# Mutating an antibody against a Caballeronia glutaredoxin

The surface this antibody Fv covers combines hydrophobic strand residues, loops with exposed backbone and parts of helices, with a few charges among them. It belongs to a glutaredoxin family protein from an unclassified Caballeronia.

Target: MSQSPGAPFILYGRAWCHLCEDMRAELEPIAEQFGRAILWIDIDEDPALEARYDERVPVLMLAGVELCQYRLDANAVRAALDQG

Starting antibody: VH: DVQLQESGPSLVKPSQTLSLTCSVTGDSVSRGDWSWIRKFPGNRLEYMGYVLGRRLITYNPSLKSRISITRDTSKNQYYLDLNSVTTEDTATYYCANRNMEYWGQGTLVTVSA VL: DIVLTQSPATLSVTPGNSVSLSCRASQSVHSLLHWYQQKSHESPRLLIKFASQSLSGIPSRFSGSGSGTDFTLSINSVETEDFGMYFCQQGLDWPFTFGGGTKLEIK

This is the structural model for those sequences.
């Protein structure tokens, strides 16, 4: 049976951001487990995103819902994905 | 294949609650994401809300606290309740999975005295 | 809310010719832009997801392009079954929003 991928995780971050790199690295195995892609968005490439997220990065979104910021909350991520 | 079908009243009086059912076959409402969308006269589409995974429910702020989306896994159905309707809620209502690949056929609901 | 502006509102075309439909976002939606077709008396049908990824079963004459704020749905060699409404939808920021639509009609 063909499977459509669900909405990607959206990870707002910026270059040279250790917290952003850490969150991405911790998210990757969970995203792989649930078959979800991770869309990395560098907020410095878009003035509107920079204004919105500036000091808040990293921010993790799934389907319009903010799951966590600064550090990965694995429980919140898994609860949002419940069964896939 | 996944199939969705809306059911409910076609006419609702102002101030009443509009209640619709989406019946799903070919997949389980207990997993994935399930949405309600409406199309107003004049071809304006509005994403009303959805349920994500087991517990997360997200509603369009334009509907404030008037909207409720719930599920019944034993019947494999999910529901829309829209409270305190006005004539501006007249629209065709669709259920769809969140990936928006499968849609119901739509049901026109008219709000009129 | 992110506003999607579709143009033109109506596009008249002779079958066999090719057309392009435009969707412009009020702020970047990166690649999270989807295209739907809705024919008379039918439900919307997802054609293109994530700007350029065609769904299984969609004729190859449909293709999507663009990123950021400017997106295009292209239909090469329009067929009579293609006439109807076309909507874009952004999936980046909640509430997810739709464009006002482009009506594709026979010339």
């Amino acid at each position: 049976m063909s499977q459509s991928p669900g909405a990607p995780f959206i990870l707002y971050g910026r270059a040279w951001c250790h917290l952003c790199e850490d969150m991405r690295a911790e998210l990757e195995p969970i995203a792989e487990q649930f078959g979800r892609a991770i869309l990395w968005i560098d907020i410095d490439e878009d003035p509107a995103l920079e204004a919105r997220y500036d000091e808040r990065v990293p921010v993790l979104m799934l389907a319009g819902v903010e799951l966590c910021q600064y550090r990965l909350d694995a429980n919140a991520v898994r609860a949002a994905l419940d069964q896939g | 294949d996944v199939q969705l079908q809306e059911s409910g009243p076609s006419l609702v009086k102002p101030s009443q609650t509009l209640s619709l059912t989406c019946s799903v076959t070919g997949d389980s409402v207990s997993r994935g994401d399930w949405s309600w969308i409406r199309k107003f006269p004049g071809n304006r589409l509005e994403y009303m809300g959805y349920v994500l995974g087991r517990r997360l429910i997200t509603y369009n702020p334009s509907l404030k606290s008037r909207i409720s989306i719930t599920r019944d896994t034993s019947k494999n159905q999910y529901y829309l309740d829209l409270n305190s309707v006005t004539t501006e809620d007249t629209a065709t209502y669709y259920c769809a999975n969140r990936n928006m690949e499968y849609w119901g056929q739509g049901t026109l609901v008219t709000v009129s005295a | 809310d992110i506003v999607l502006t579709q143009s033109p509102a109506t596009l008249s075309v002779t079958p066999g010719n090719s057309v392009s439909l435009s969707c412009r976002a009020s702020q970047s939606v990166h690649s999270l832009l989807h295209w739907y077709q809705q024919k008379s008396h039918e439900s919307p049908r997802l054609l293109i997801k994530f700007a350029s990824q065609s769904l299984s079963g969609i004729p190859s004459r449909f293709s999507g392009s663009g990123s950021g704020t400017d997106f295009t749905l292209s239909i090469n060699s329009v067929e009579t079954e293609d006439f109807g409404m076309y909507f874009c939808q952004q999936g980046l920021d909640w509430p997810f929003t739709f464009g006002g639509g482009t009506k594709l009609e026979i010339k």

Every structure and binding verdict here comes from computation, not experiment. Numbering runs sequentially along each chain, with VH and VL marking the antibody's two chains. Each mutant is built on and compared with the baseline, the best design so far.

1. Q: How would you describe the impact of VH S30→R, D33→E and G53→S with VL D93→E on binding? A: Positive, the prediction says. In CDR-H1, the longer E33 forms a salt bridge with target R36, which aspartate only grazed, and hydrogen-bonds to the target's A7 backbone. In CDR-H2, S53 adds a bond to the target's A80 backbone. VH R30 skims target Q83, and VL E93 keeps a salt bridge to target R52. The pose shifts too, so no single mutation can claim the gain. This mutant becomes the baseline.

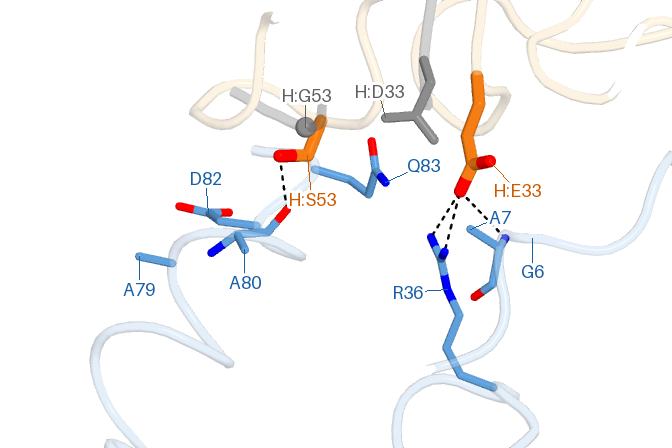
VH G53→S and D33→E near target A7, R36 and A80, with old side chains gray, new ones orange and target residues blue. Dashes in these pictures mark polar contacts in a single prediction; only those that persist from model to model count as bonds in the text.

2. Q: Does VH L52→Y with VL L32→V strengthen or weaken the complex? A: It is predicted to weaken it greatly. In the baseline, these CDR-H2 and CDR-L1 leucines rest against target L62 and I10, respectively. The mutant yields no reliable structure, so crowding by tyrosine and lost reach with valine are only guesses.

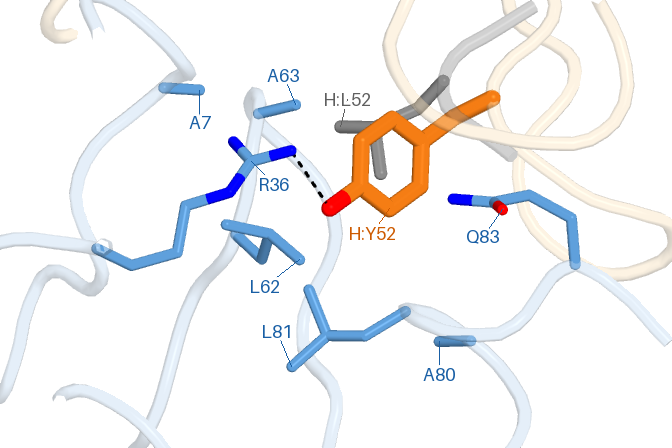
VH L52→Y near target L62, L81 and Q83.

3. Q: Were the binder to carry VH E33→Y, Y50→F and R54→E with VL L92→Y, how would it fare? A: Likely far worse than the baseline, with no dependable pose. The VH mutations remove the charge paired with target R36, delete the hydroxyl bonded to target A63, and put an acid where arginine paired with target D82. Any could hurt, as could extra bulk at the lightly engaged VL 92.

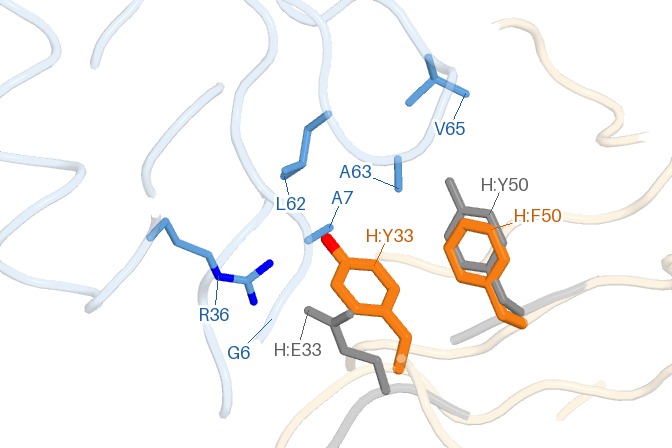
VH E33→Y and Y50→F laid onto the baseline pose, near target R36 and A63.

4. Q: If we introduce VH L52→Y and E101→G, should we expect improvement? A: No, expect a steep decline. Glycine removes the CDR-H3 side chain bonded to target S4, and tyrosine again replaces the leucine against target L62. No trustworthy pose emerges to show which matters.

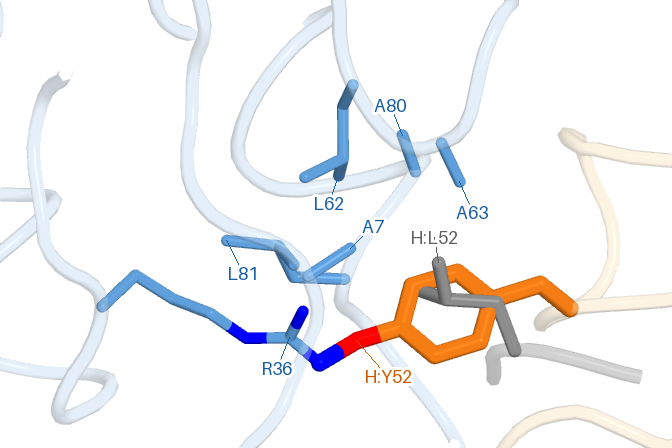
VH L52→Y beside target L62, A80 and L81.

5. Q: What is the impact of VH L52→Y with VL E93→D on binding? A: Strongly negative, as modelled, and again without a settled pose. Aspartate at VL 93 already paired with target R52 in the starting design, so suspicion falls on the recurring tyrosine, perhaps too bulky for the leucine's place.

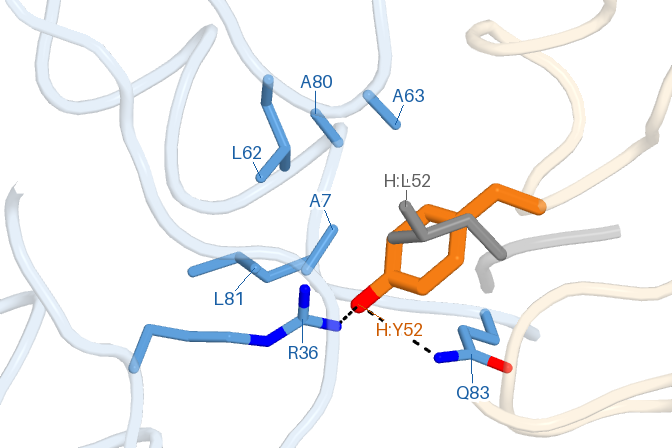
VH L52→Y with target R36, L62 and Q83.

6. Q: Do VH R54→K and R98→L strengthen or weaken the complex? A: They are predicted to strengthen it. In CDR-H3, L98 lies against target A63, whereas arginine lay against target A7. In CDR-H2, K54 gives up the salt bridge to target D82, and elsewhere the hydrogen bonds to target S4 disappear. A neutral side chain near target A63 may outweigh these losses, but the contacts alone don't explain the gain. Both mutations carry forward.

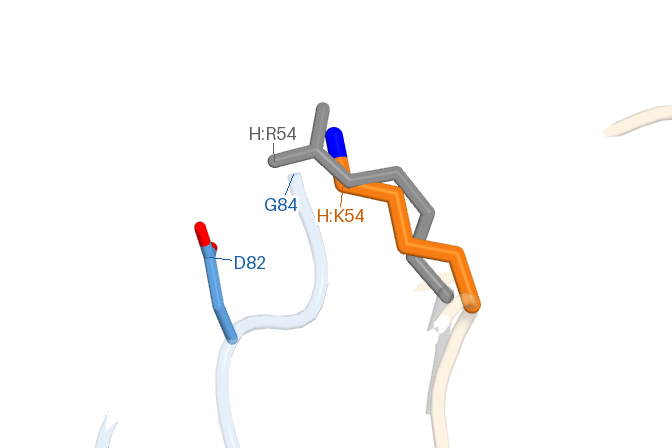
VH R54→K beside target D82 and G84.

7. Q: Were the binder to carry VH L98→Y and VL F96→I, how would it fare? A: Likely worse than the baseline. The tyrosine sits against target G6 and A7 instead of A63, while isoleucine in CDR-L3 loses the phenylalanine's hold on target A63 and G64. Both withdraw from the same target loop, a plausible cause.

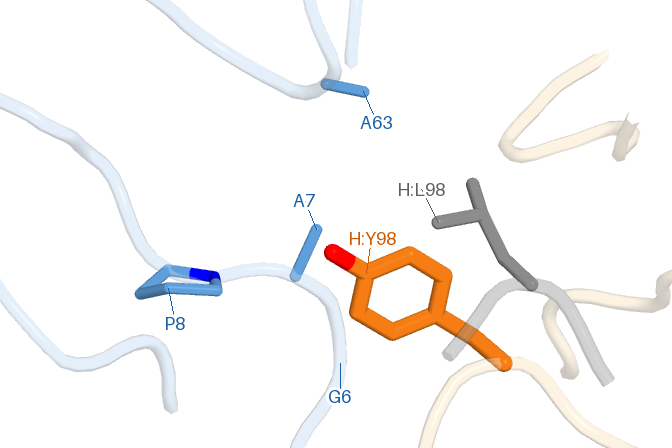
VH L98→Y near target G6, A7 and A63.

8. Q: If we introduce VH Y50→L with VL S28→V, L92→V and F96→R, should we expect improvement? A: No, expect a large decline. VH L50 still touches target A63 but cannot hydrogen-bond to it, and VL V28 loses serine's bond to target D46. VL V92 and R96 make only glancing contacts in a shifted pose. Arginine probably substitutes poorly for a ring that covered target A63 and G64.

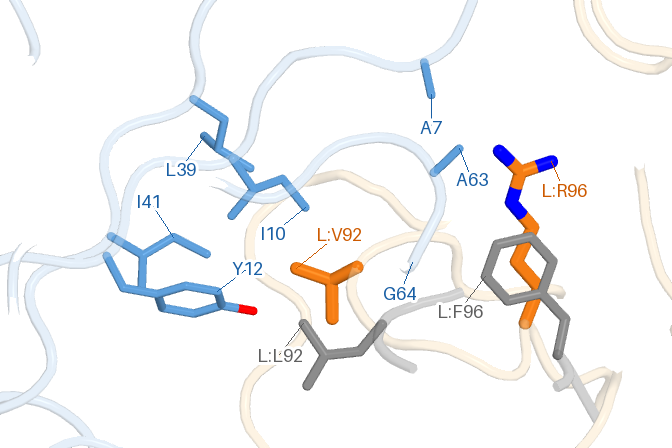
VL L92→V and F96→R near target I10, Y12, A63 and G64.

9. Q: How would you describe the impact of VL H30→N and L92→M on binding? A: Negligible, by prediction. In CDR-L1, N30 keeps contact with target I41 and adds a hydrogen bond to target D46. In CDR-L3, M92 settles against target Y12 and L49, where leucine made only light contact. The added contacts bring no clear benefit, and the baseline stays.

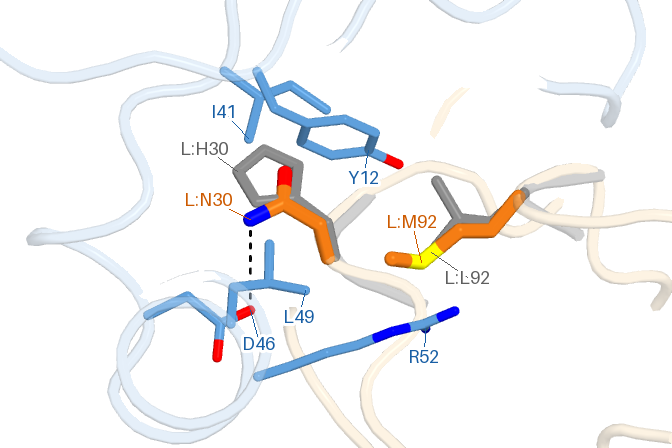
VL L92→M and H30→N near target Y12, I41, D46 and L49.

10. Q: Does VH E101→G with VL E93→D strengthen or weaken the complex? A: It strengthens the modelled complex. VH 101 has no stable contact before or after, and either acid at VL 93 pairs with target R52. The benefit may be indirect: VH R31, E33 and L52 gain packing on target Q83, A63 and L81, respectively, though some backbone hydrogen bonds go. This is the new baseline, which further implicates VH L52→Y in mutants 4 and 5.

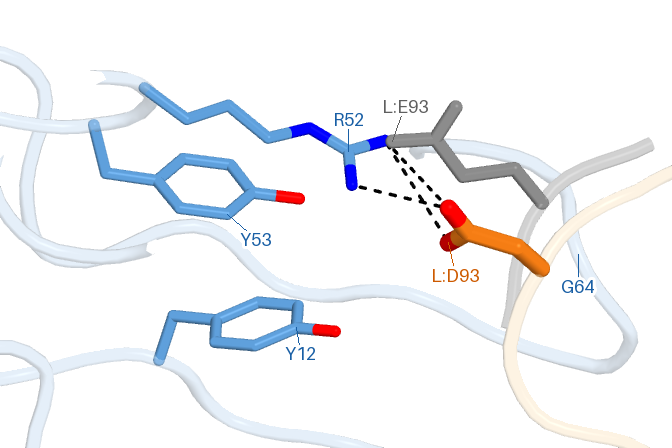
VL E93→D near target Y12 and R52.

11. Q: Were the binder to carry VH E33→L and L56→F with VL H30→I and D93→N, how would it fare? A: Likely much worse than the baseline, with no convincing pose. The acids facing target R36 and R52 both turn neutral, which may be enough. A larger ring against target V65 and A80, or isoleucine against target I41, could also contribute.

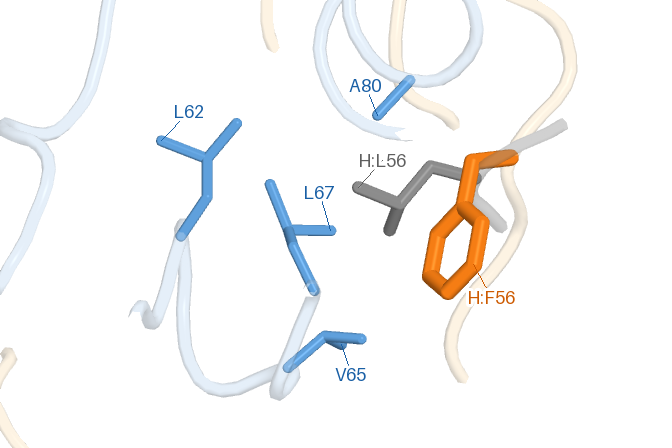
VH L56→F laid onto the baseline pose, near target V65, L67 and A80.

12. Q: If we introduce VH G32→S, T58→L and M100→L with VL D93→N, should we expect improvement? A: No, expect a sharp drop. VL N93 loses the salt bridge to target R52, and VH Y50 loses its bond to target A63. Those losses look more serious than the other changes: VH S32 only brushes the target, VH L58 stays on target V65, and VH 100 moves from target P5 to Q3.

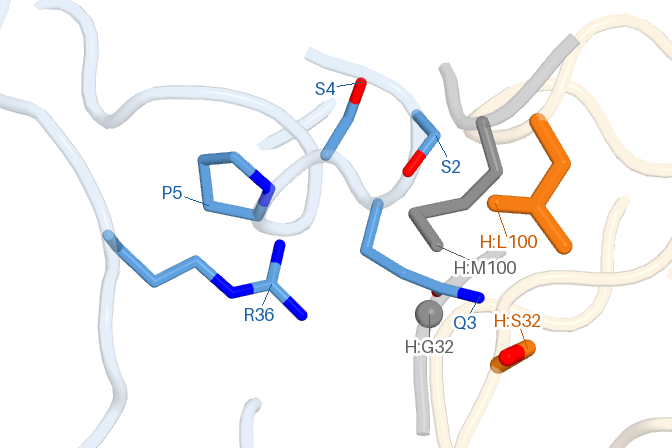
VH M100→L and G32→S near target Q3, P5 and R36.

13. Q: What is the impact of VH R30→T, R55→E and L56→I with VL W94→F on binding? A: Strongly negative, as computed. In CDR-H2, E55 loosens from target A79 and I56 loses target V65, while the smaller VL F94 hardly reaches target G64. VH T30 gains a bond to the target's Q83 backbone, apparently too little to offset the thinner packing.

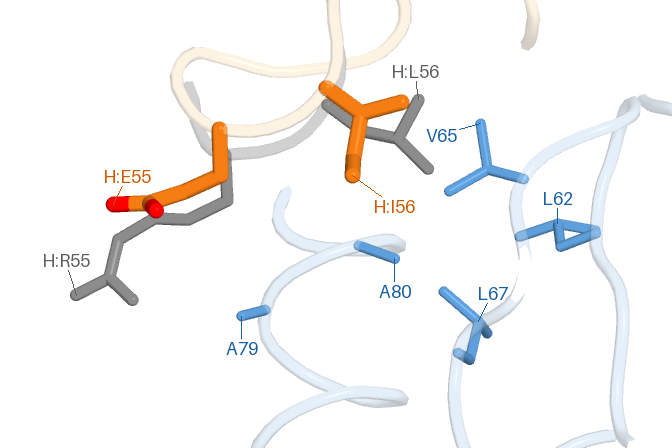
VH L56→I and R55→E near target V65, A79 and A80.

14. Q: Do VH Y50→L, T58→I and N99→S with VL F96→S strengthen or weaken the complex? A: They are expected to weaken it severely. VH L50 loses the bond to target A63, VL S96 lets go of that loop, and VH S99 gives up close packing on target G6 and A7. VH I58 adds contact with target A63 as the pose shifts, but seemingly cannot replace the aromatic rings.

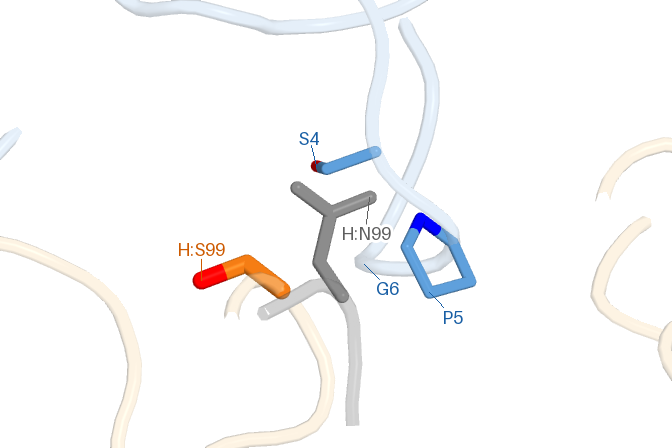
VH N99→S near target S4, P5 and G6, with the old binder laid onto the new pose.

15. Q: Were the binder to carry VH R30→F and N99→D, how would it fare? A: Likely worse than the baseline. VH F30 trades target Q83 for D82, and VH D99 adds a bond to the target's A7 backbone. However, VH R31 and E33 lose packing, so disturbing CDR-H1 may cost more than the new bond returns.

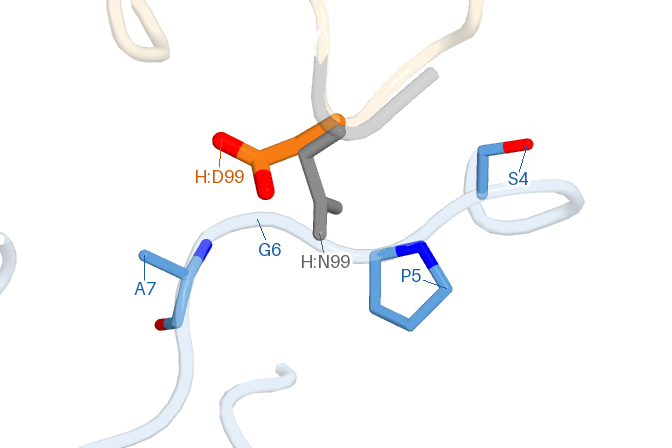
VH N99→D beside target G6 and A7.

16. Q: If we introduce VH Y50→F and VL S28→M, should we expect improvement? A: No, expect a decline. Phenylalanine keeps the packing on target A63 but lacks the hydroxyl that bonded to its backbone. Methionine presses a nonpolar side chain against target D46, which serine only grazed. Either could be responsible.

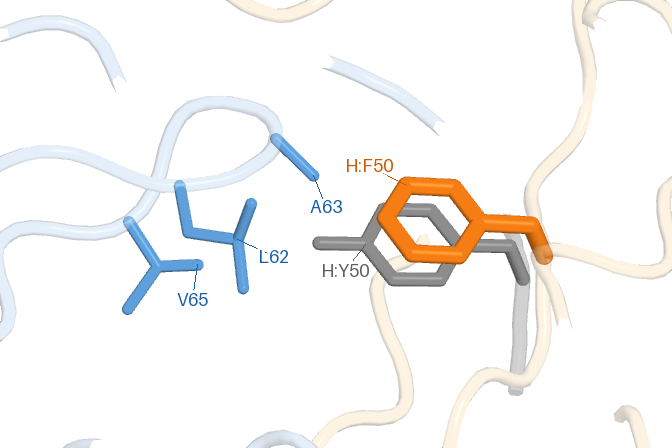
VH Y50→F near target L62, A63 and V65.

17. Q: How would you describe the impact of VH R55→G and VL D93→N on binding? A: Very negative, the prediction says. Glycine abandons the contact with target A79, and asparagine, though similar in size to aspartate, cannot form the salt bridge to target R52. Every mutant with VL N93 fares badly, suggesting that the charge matters, though it never changes alone.

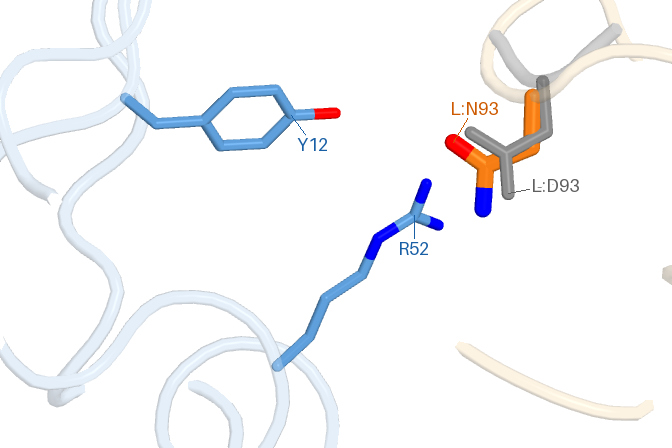
VL D93→N beside target Y12 and R52.

18. Q: Do VH R31→N and L52→W with VL S28→W and L32→R strengthen or weaken the complex? A: They are predicted to weaken it greatly, leaving no credible pose. In the baseline, VH R31 and L52 meet target Q83 and L81, VL S28 skims target D46, and VL L32 covers target I10 and L39. Another large ring at VH 52 and a charge on that hydrophobic patch are reasonable suspects.

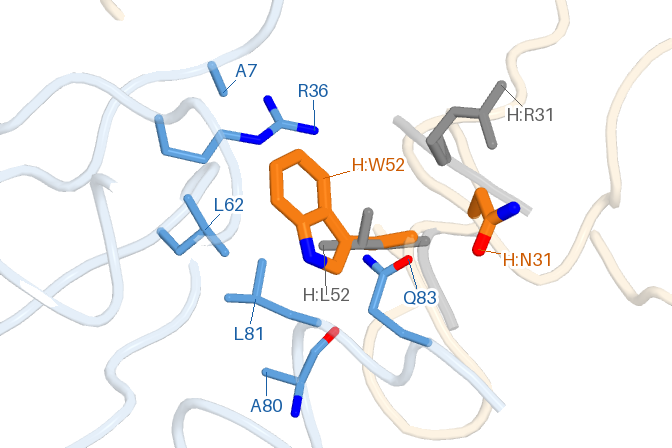
VH L52→W and R31→N near target L62, L81 and Q83.

The best design is mutant 10, predicted to bind far better than the start. It carries VH S30→R, D33→E, G53→S, R54→K, R98→L and E101→G, with VL back at its starting sequence.

Final antibody: VH: DVQLQESGPSLVKPSQTLSLTCSVTGDSVRRGEWSWIRKFPGNRLEYMGYVLSKRLITYNPSLKSRISITRDTSKNQYYLDLNSVTTEDTATYYCANLNMGYWGQGTLVTVSA VL: DIVLTQSPATLSVTPGNSVSLSCRASQSVHSLLHWYQQKSHESPRLLIKFASQSLSGIPSRFSGSGSGTDFTLSINSVETEDFGMYFCQQGLDWPFTFGGGTKLEIK

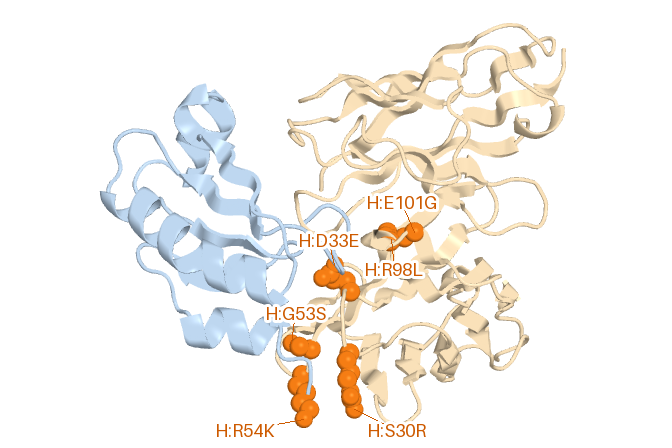
The final complex, with the target pale blue, the binder pale orange and side chains that differ from the start as orange spheres.

What does this target want? The predictions favor an acid facing each of two target arginines: glutamate at VH 33 for R36, and aspartate or glutamate at VL 93 for R52. They favor aromatic cover over the target's A63 and G64, from VL W94, VL F96 and VH Y50, whose hydroxyl also bonds to the backbone. Leucines at VH 52, VH 56 and VL 32 suit the hydrophobic patches, while VH S53 and R55 engage the target helix at A79 and A80.

They disfavor large rings at VH 52, neutral replacements for either acid, and stripping rings or the hydroxyl from around target A63. Because mutations always arrive in groups, these preferences are inferences, and an extra hydrogen bond is no guarantee of better predicted binding.